Side-chain swaps in a nanobody against a YdhG-like domain-containing protein

The target is a YdhG-like domain-containing protein.

Target sequence: MTEDLENFLESRVQQQFHDIVRAFVSQMALVAPEASFRMRGGTETYYSVPVFKMNRDVVAISPTKTCVTFSFTRGAHFDDPFDMLRGSGKHSRTVQVKTMENYPEEPFRHYIRQAIELDMN

Starting nanobody, numbered sequentially along its chain: QVQLVESGGALVQPGGSLRLSCAASGFTLSGYSMRWYRQAPGKEREWVAYISRSGDLKSYEDSVKGRFTISRDDARNTVYLQMNSLKPEDTAVYYCAKHNWYSSYPLTLSWGQGTQVTVSS

This is the structural model for those sequences.
């Protein structure tokens, strides 16, 4: 995980967003230690992205020029008291983070826990 | 009642060091990521540092990287900011802060009265 993460940060993530990605990876390690890290996909149009997997993929990290997007595969089924989940897909929802100042550690902890619970059912 | 009380601010010469403390009461520090902000005269408040609830991840605004270190002691319900190699530009009132997440995006902060740091020759 560490070498793949460092390659991803160096090649795909603008410097101002590095700490955002590292914070999320650290939270995954604490809240979902069984989740495995892997690179998924990649096309001529879209770069491959890191995903965390338990029984199935639970969340993907997609950096852009202006933010880091975190895509929760089953986010449509989360309880969302923070009203941070976006999207209209049947199952997935996203959270966009633009600054480390506003990194939503508490909401992410709750979303990650719900992702684990749903994956186990 | 939630309270954050900053202390340790002083007048120091350029190149000097200070350690700020933030004593939390009315809530359990270990449940929250914590931040330091500062506000110089005539300027808007700016984010300085972040520490995750576990303490495993720390992040800093670019102008203080390598000079400032955030830390936490959850047993004492206290957050610290070690400031080394201080510059006149670091002159400000320093605040520790807890973000309150209960709606989309961080809309409110809990922060204290602050502690004055003055760096002058």
């Amino acid at each position: 995980m560490t070498e793949d993460l460092e390659n991803f940060l160096e090649s795909r993530v603008q410097q101002q967003f590095h700490d955002i990605v590292r914070a999320f990876v650290s939270q995954m390690a604490l809240v979902a230690p069984e989740a495995s890290f892997r690179m998924r996909g990649g096309t001529e149009t879209y770069y491959s992205v890191p995903v965390f997997k338990m029984n199935r993929d639970v969340v993907a990290i997609s950096p852009t020029k202006t933010c880091v997007t975190f895509s929760f595969t089953r986010g449509a089924h989360f309880d969302d008291p923070f009203d941070m989940l976006r999207g209209s897909g049947k199952h997935s929802r996203t959270v966009q983070v633009k600054t480390m100042e506003n990194y939503p550690e508490e909401p992410f902890r709750h979303y990650i826990r719900q992702a684990i619970e749903l994956d186990m059912n | 009642q939630v309270q954050l009380v900053e202390s340790g601010g002083a007048l120091v010469q350029p190149g000097g060091s200070l350690r700020l403390s933030c004593a939390a009461s009315g809530f359990t520090l270990s449940g929250y990521s914590m931040r330091w902000y500062r506000q110089a005269p005539g300027k808007e408040r700016e984010w300085v540092a972040y520490i995750s609830r576990s303490g495993d991840l720390k992040s800093y605004e670019d102008s203080v990287k390598g000079r400032f270190t955030i830390s936490r002691d959850d047993a004492r319900n206290t957050v610290y900011l070690q400031m080394n190699s201080l510059k006149p530009e670091d002159t400000a009132v320093y605040y520790c802060a807890k973000h309150n997440w209960y709606s989309s995006y961080p809309l409110t902060l809990s922060w204290g009265q602050g502690t004055q740091v003055t760096v002058s020759s």

None of these binders has been made or tested, and all structures and binding effects are predictions.

The first candidate carries Y32W in CDR1. Benchmarked against the starting design, our incumbent, it ranks far lower for predicted binding. The binder's Tyr32 only grazes target Glu106, and with tryptophan there the nanobody cannot be placed reliably on the target. The larger ring may not fit, so a light contact should not be taken as a sign of spare room.

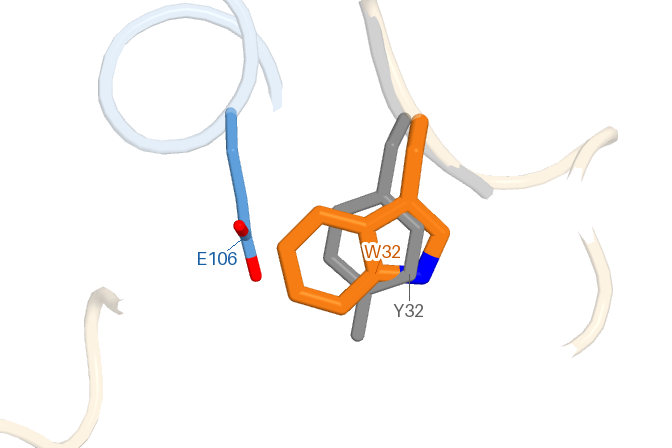
Y32W beside target Glu106, with the variant laid onto the earlier pose, the old side chain gray, the new one orange and the target blue. Only one of the repeated predictions is pictured each time, with dashes for its possible hydrogen bonds; only those that persist from model to model count as bonds in the text.

With L57Y in CDR2, the binder is predicted to underperform the incumbent by a wide margin. Its Leu57 rests against Arg22 and Ala23 on a target helix, whereas the tyrosine version finds no convincing binding position. A surface that accommodates leucine may be too close for a long, rigid ring.

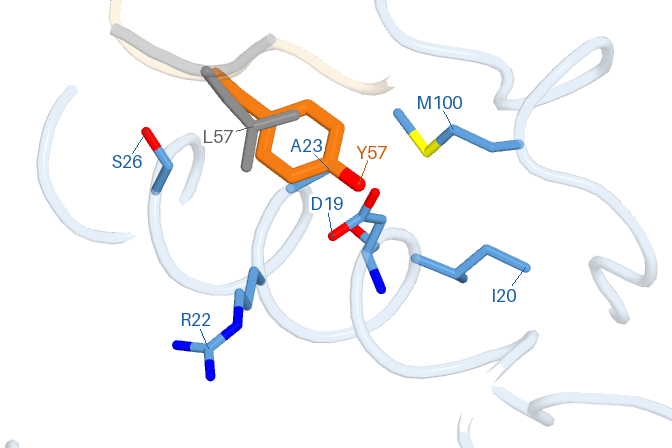
L57Y, laid onto the earlier pose, near target Asp19, Arg22, Ala23 and Ser26.

Predicted affinity for S59G, also in CDR2, is severely compromised. The binder's Ser59 hydrogen-bonds to target Asp19 and lies against both that residue and Met100. Glycine has no hydroxyl to offer and makes the backbone more flexible, and either change could explain why the modelled complex becomes uncertain.

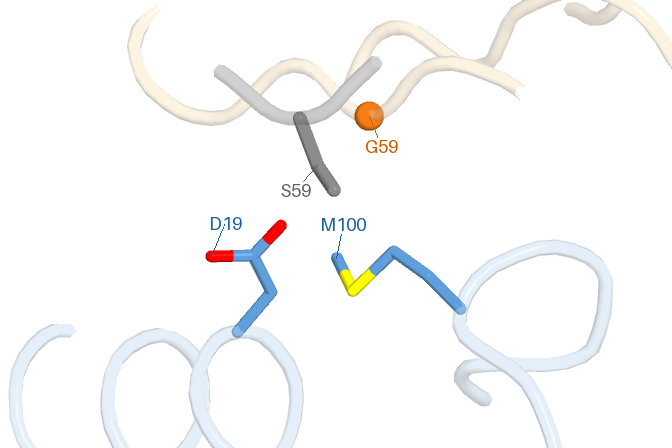
S59G with target Asp19 and Met100.

The next swap is S59R, and its computed consequence is much worse binding. Arginine might seem a natural partner for the target's acidic Asp19, yet no dependable arrangement emerges. The long side chain may be unable to occupy the place where serine makes its short hydrogen bond.

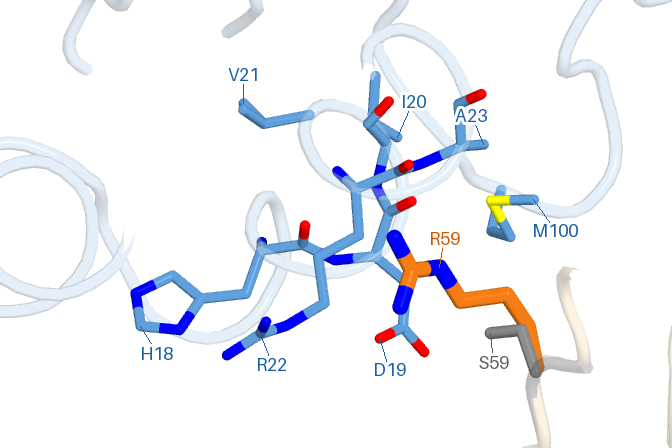
S59R, laid onto the earlier pose, among target residues including Asp19, Arg22 and Met100.

Given G31D in CDR1, the nanobody is expected to bind far more readily, and this candidate becomes the incumbent. The binder's Gly31 only brushes target Arg109, and Asp31 makes similarly faint contact with Arg109 and Glu106. These contacts do not explain so large a gain. One possibility is longer-range attraction, since the new negative charge sits near the positive Arg109.

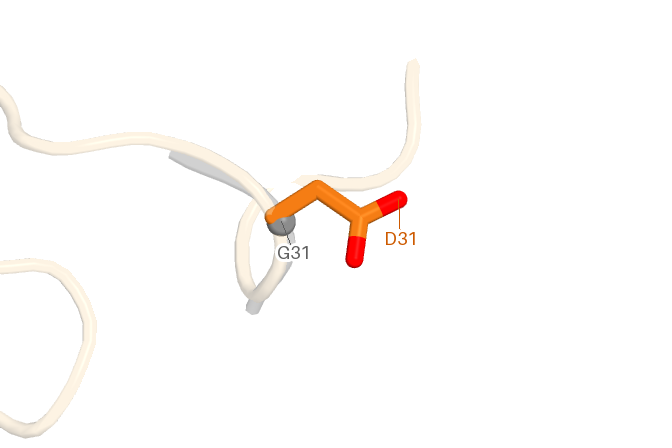
G31D, with no target residue close enough to be drawn.

The next candidate combines S33D in CDR1 with W101F in CDR3, and it ranks far below the incumbent for predicted binding. In the incumbent, Ser33 sits against target Glu105 and hydrogen-bonds to Glu106. The binder's Trp101 also bonds to Glu106 while covering target Phe82, Pro104 and Pro107. The double swap leaves no trustworthy complex. Aspartate could be repelled by the glutamates, and phenylalanine cannot donate tryptophan's hydrogen bond, but this candidate cannot apportion the blame.

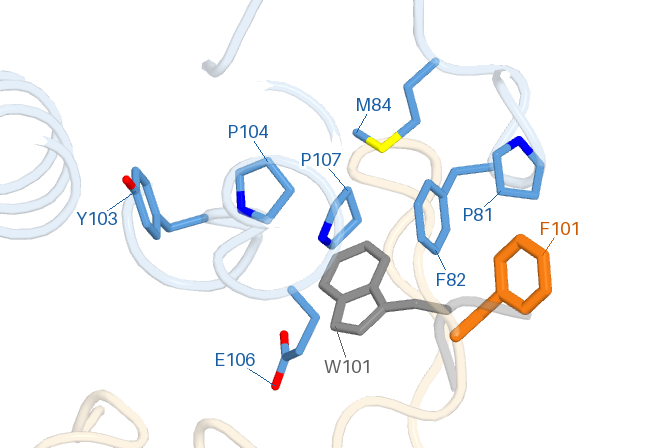
W101F from the double swap, laid onto the earlier pose, near target Phe82, Met84, Pro104, Glu106 and Pro107.

Assessed with D31N in CDR1, the binder is predicted to fall far short of the incumbent. Its Asp31 has only glancing contact with target Glu106 and Arg109, yet the asparagine version cannot be positioned with any certainty. Asparagine is nearly the same shape as aspartate but neutral, which supports the inference that charge matters here.

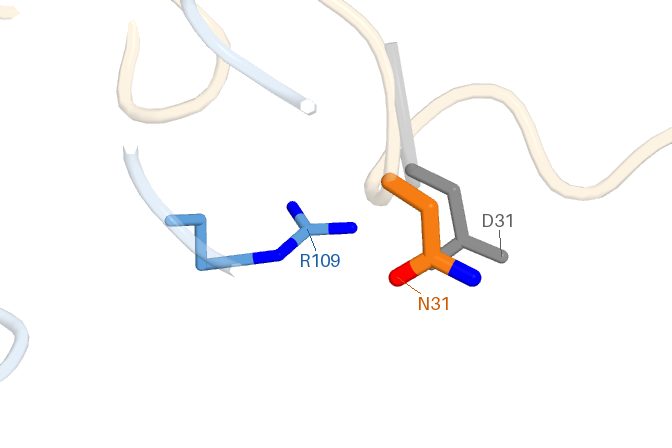
D31N beside target Arg109.

For L57N in CDR2 together with L107Y in CDR3, predicted affinity is improved, and both swaps are carried forward. The binder's Asn57 only skims target Arg22, Ala23 and Ser26, giving up leucine's closer fit. Its Leu107 has no lasting contact with the target, whereas Tyr107 hydrogen-bonds to the backbone of Phe82 and Asp83 and leans on Met84. Elsewhere, binder His99 gains a hydrogen bond to target Asn102, binder Trp101 meets that same residue, and binder Tyr102 settles against target Pro81. The new contacts cluster in CDR3, although this pair alone cannot show which swap helps.

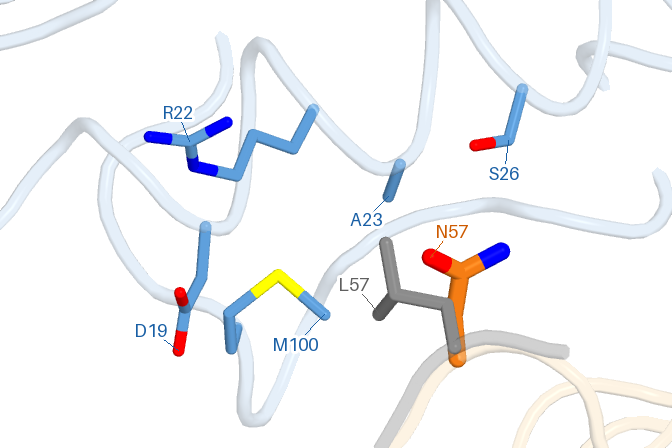
L57N near target Arg22, Ala23 and Ser26.

Next comes Y102S in CDR3, with which modelled binding worsens sharply. The ring of the binder's Tyr102 lies against target Pro81 and Phe82, which serine scarcely reaches. The losses also spread: binder Tyr107 loses its bond to the backbone of target Phe82, while binder Trp101 and Arg53 lose their packing against target Asn102 and Glu105, respectively. This wider loosening may matter more than the missing ring itself.

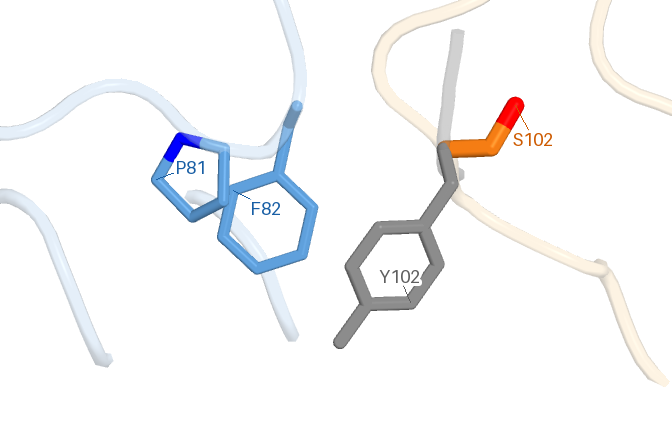
Y102S with target Pro81 and Phe82.

Carrying W101F alone, the nanobody is expected to bind much less readily. The incumbent's Trp101 spreads across target Phe82, Met84, Asn102, Tyr103, Pro104 and Pro107, and hydrogen-bonds to Glu106. With phenylalanine, no reliable complex forms in the prediction. An aromatic ring is evidently not enough, and the site probably needs tryptophan's breadth, its ring NH, or both. This swap could account for the earlier loss with S33D, whose own effect remains unknown.

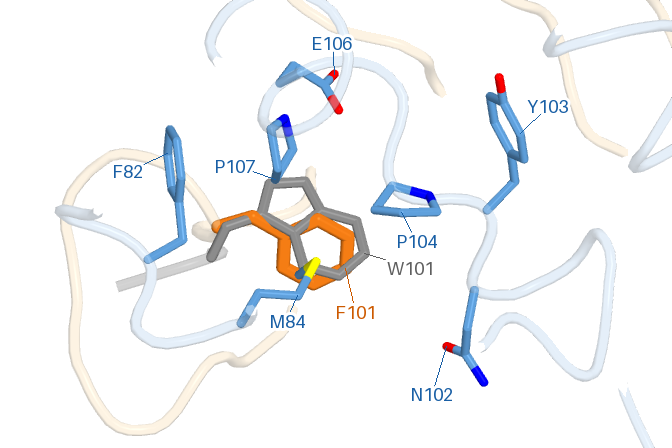
W101F, laid onto the earlier pose, among target residues including Phe82, Met84, Pro104 and Glu106.

Set against the incumbent, R53A in CDR2 ranks higher for predicted binding and takes its place. The binder's Arg53 presses against target Glu105 and Arg109, bringing its positive charge close to that of Arg109. Alanine gives up the packing but retains the backbone hydrogen bond to Glu105. Relief of charge repulsion is the likely benefit, and a contact can be worth losing if it forces like charges together.

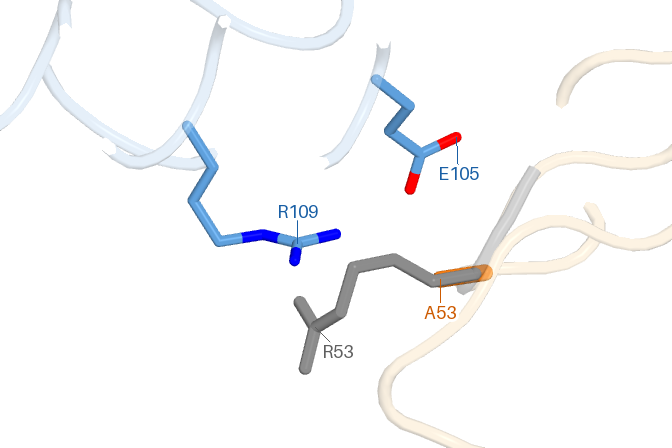
R53A with target Glu105 and Arg109.

With W101H in CDR3, the binder is computed to underperform the incumbent badly. Its Trp101 covers the target patch around Phe82 and Pro104 and bonds to Glu106, but His101 holds no consistent contact, and the nanobody sits differently on the target. Histidine can also donate a hydrogen bond from its ring, so the result suggests that a donor is of little use without the broad nonpolar surface.

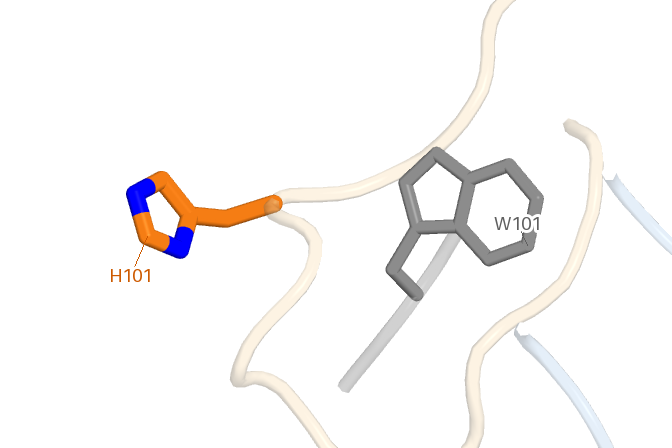
W101H, with the old binder laid onto the new pose and no target residue close enough to be drawn.

Predicted affinity is compromised when D31E in CDR1 is paired with S59D in CDR2. The binder's Glu31 keeps both the charge of Asp31 and the backbone hydrogen bond it now makes with target Arg109. The binder's Asp59 still touches target Asp19 and Met100, but replaces serine's hydrogen bond with a negative charge beside Asp19. That repulsion is a plausible cause, despite a new salt bridge from binder Lys65 to Asp19, although neither swap is tested alone.

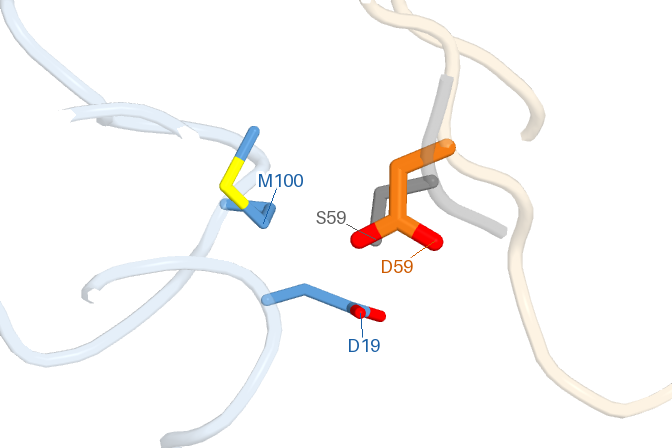
S59D with target Asp19 and Met100.

The swap N57L returns leucine to CDR2, and modelled binding improves, making this the incumbent. Where the binder's Asn57 hardly meets the target helix, Leu57 again nestles against Arg22 and Ala23, though binder Trp101 loses contact with target Tyr103. Leucine probably suits the alanine methyl group and the hydrocarbon stretch of the arginine. The reversal also implies that L107Y drove the earlier joint gain, with L57N carried along at a cost.

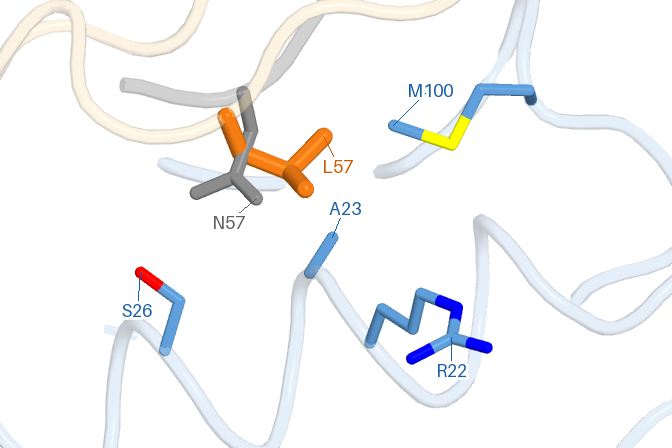
N57L near target Arg22, Ala23, Ser26 and Met100.

Given S59K in CDR2, the nanobody is expected to bind far less readily. Its Lys59 stays in contact with target Asp19 and Met100 and trades serine's hydrogen bond for a salt bridge to Asp19. The contacts look favorable and do not explain the drop. Confining a long, charged side chain and stripping away its water may cost more than the bridge returns.

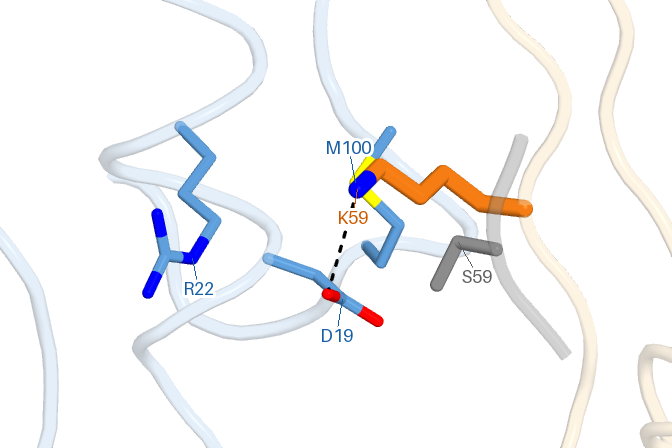
S59K with target Asp19, Arg22 and Met100.

A candidate with R35Y in CDR1 and L57G in CDR2 ranks far lower than the incumbent for predicted binding. The binder's Arg35 hydrogen-bonds to the backbone of target Glu101 and Tyr103, an arrangement tyrosine is unlikely to reproduce. Glycine at position 57 removes the side chain that meets target Arg22 and Ala23. The resulting complex is too uncertain to interpret, and either swap or both could be responsible.

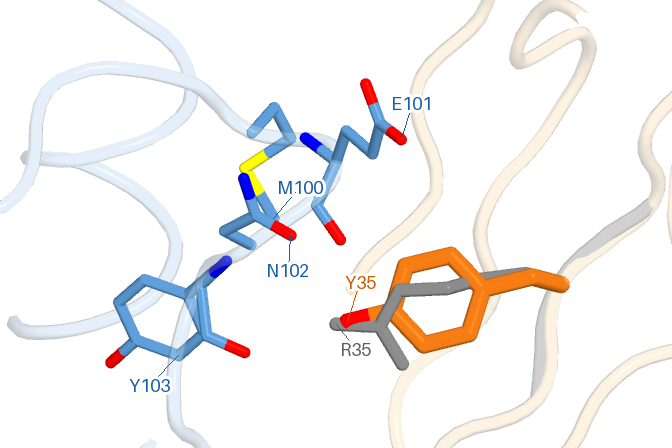
R35Y, laid onto the earlier pose, beside target Met100, Glu101, Asn102 and Tyr103.

Assessed again, now on the present incumbent, S59R is predicted to underperform heavily. This time the binder's Arg59 can be placed, touching target Met100 and forming a salt bridge with Asp19 instead of serine's hydrogen bond. As with lysine, pairing opposite charges does not rescue the swap. Taken together, the candidates at this position suggest a need for a small, neutral hydrogen-bond donor.

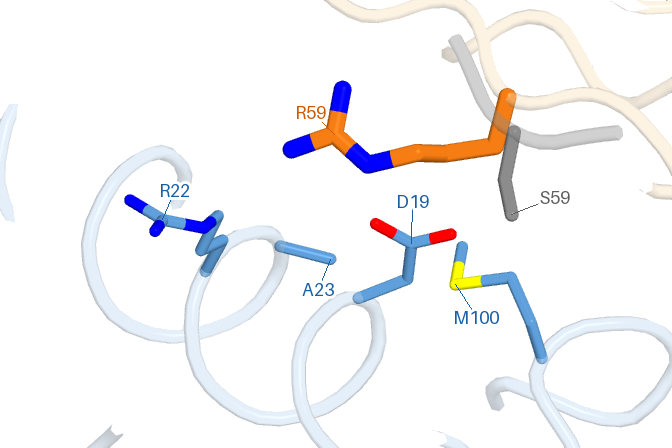
S59R with target Asp19, Arg22, Ala23 and Met100.

For Y102N in CDR3, predicted affinity is essentially unaltered, and the incumbent stays. The binder's Asn102 only brushes target Pro81 and Phe82, where tyrosine fits closely. Serine gives up the same packing and fares far worse, so these local contacts do not explain the difference. It may lie in the losses elsewhere that accompany serine.

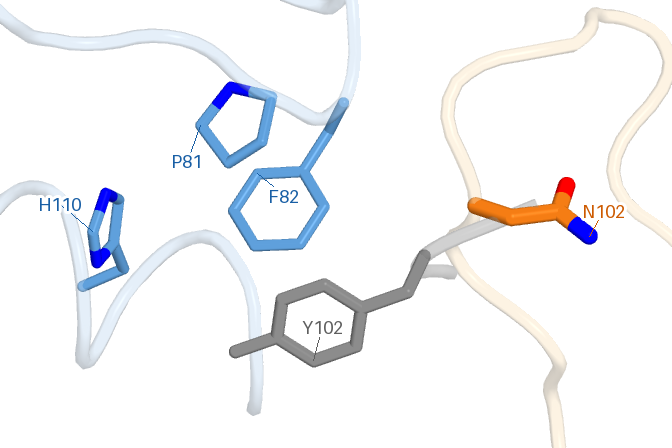
Y102N with target Pro81, Phe82 and His110.

The best design overall is the incumbent established by N57L. It differs from the start by G31D, R53A and L107Y, ranks far above it for predicted binding, and has a confidently modelled interface.

Final sequence: QVQLVESGGALVQPGGSLRLSCAASGFTLSDYSMRWYRQAPGKEREWVAYISASGDLKSYEDSVKGRFTISRDDARNTVYLQMNSLKPEDTAVYYCAKHNWYSSYPYTLSWGQGTQVTVSS

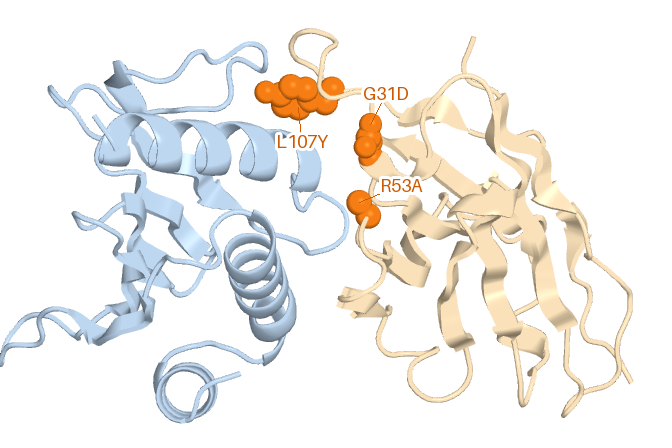
The whole final complex, with the target pale blue, the binder pale orange and the side chains changed by G31D, R53A and L107Y as orange spheres.

The predictions favor a binder whose CDR3 lays Trp101 across target Phe82, Met84, Pro104 and Pro107 while hydrogen-bonding to Glu106. Beside it, they favor Tyr107, which reaches the backbone of target Phe82 and Asp83. Binder position 102 accepts tyrosine or asparagine, but not serine. Near target Arg109, the preferred binder residues are a negative aspartate at 31 and a small, neutral alanine at 53. Along the target helix bearing Asp19, Arg22 and Ala23, they are a medium-sized, nonpolar leucine at 57 and a small, hydrogen-bonding serine at 59.

The rest of the modelled interface relies on binder Ser33, Arg35, Tyr37, Trp47 and Tyr50, which hold the target stretch from Met100 to Glu106 through hydrogen bonds and packing. None is varied alone, so the case for keeping them rests mainly on their contacts. In the binder, the predictions argue against smaller rings at 101, bulkier side chains at 32 and 57, and glycine or a charged residue at 59, even when a salt bridge is on offer. They also suggest keeping positive charge away from target Arg109.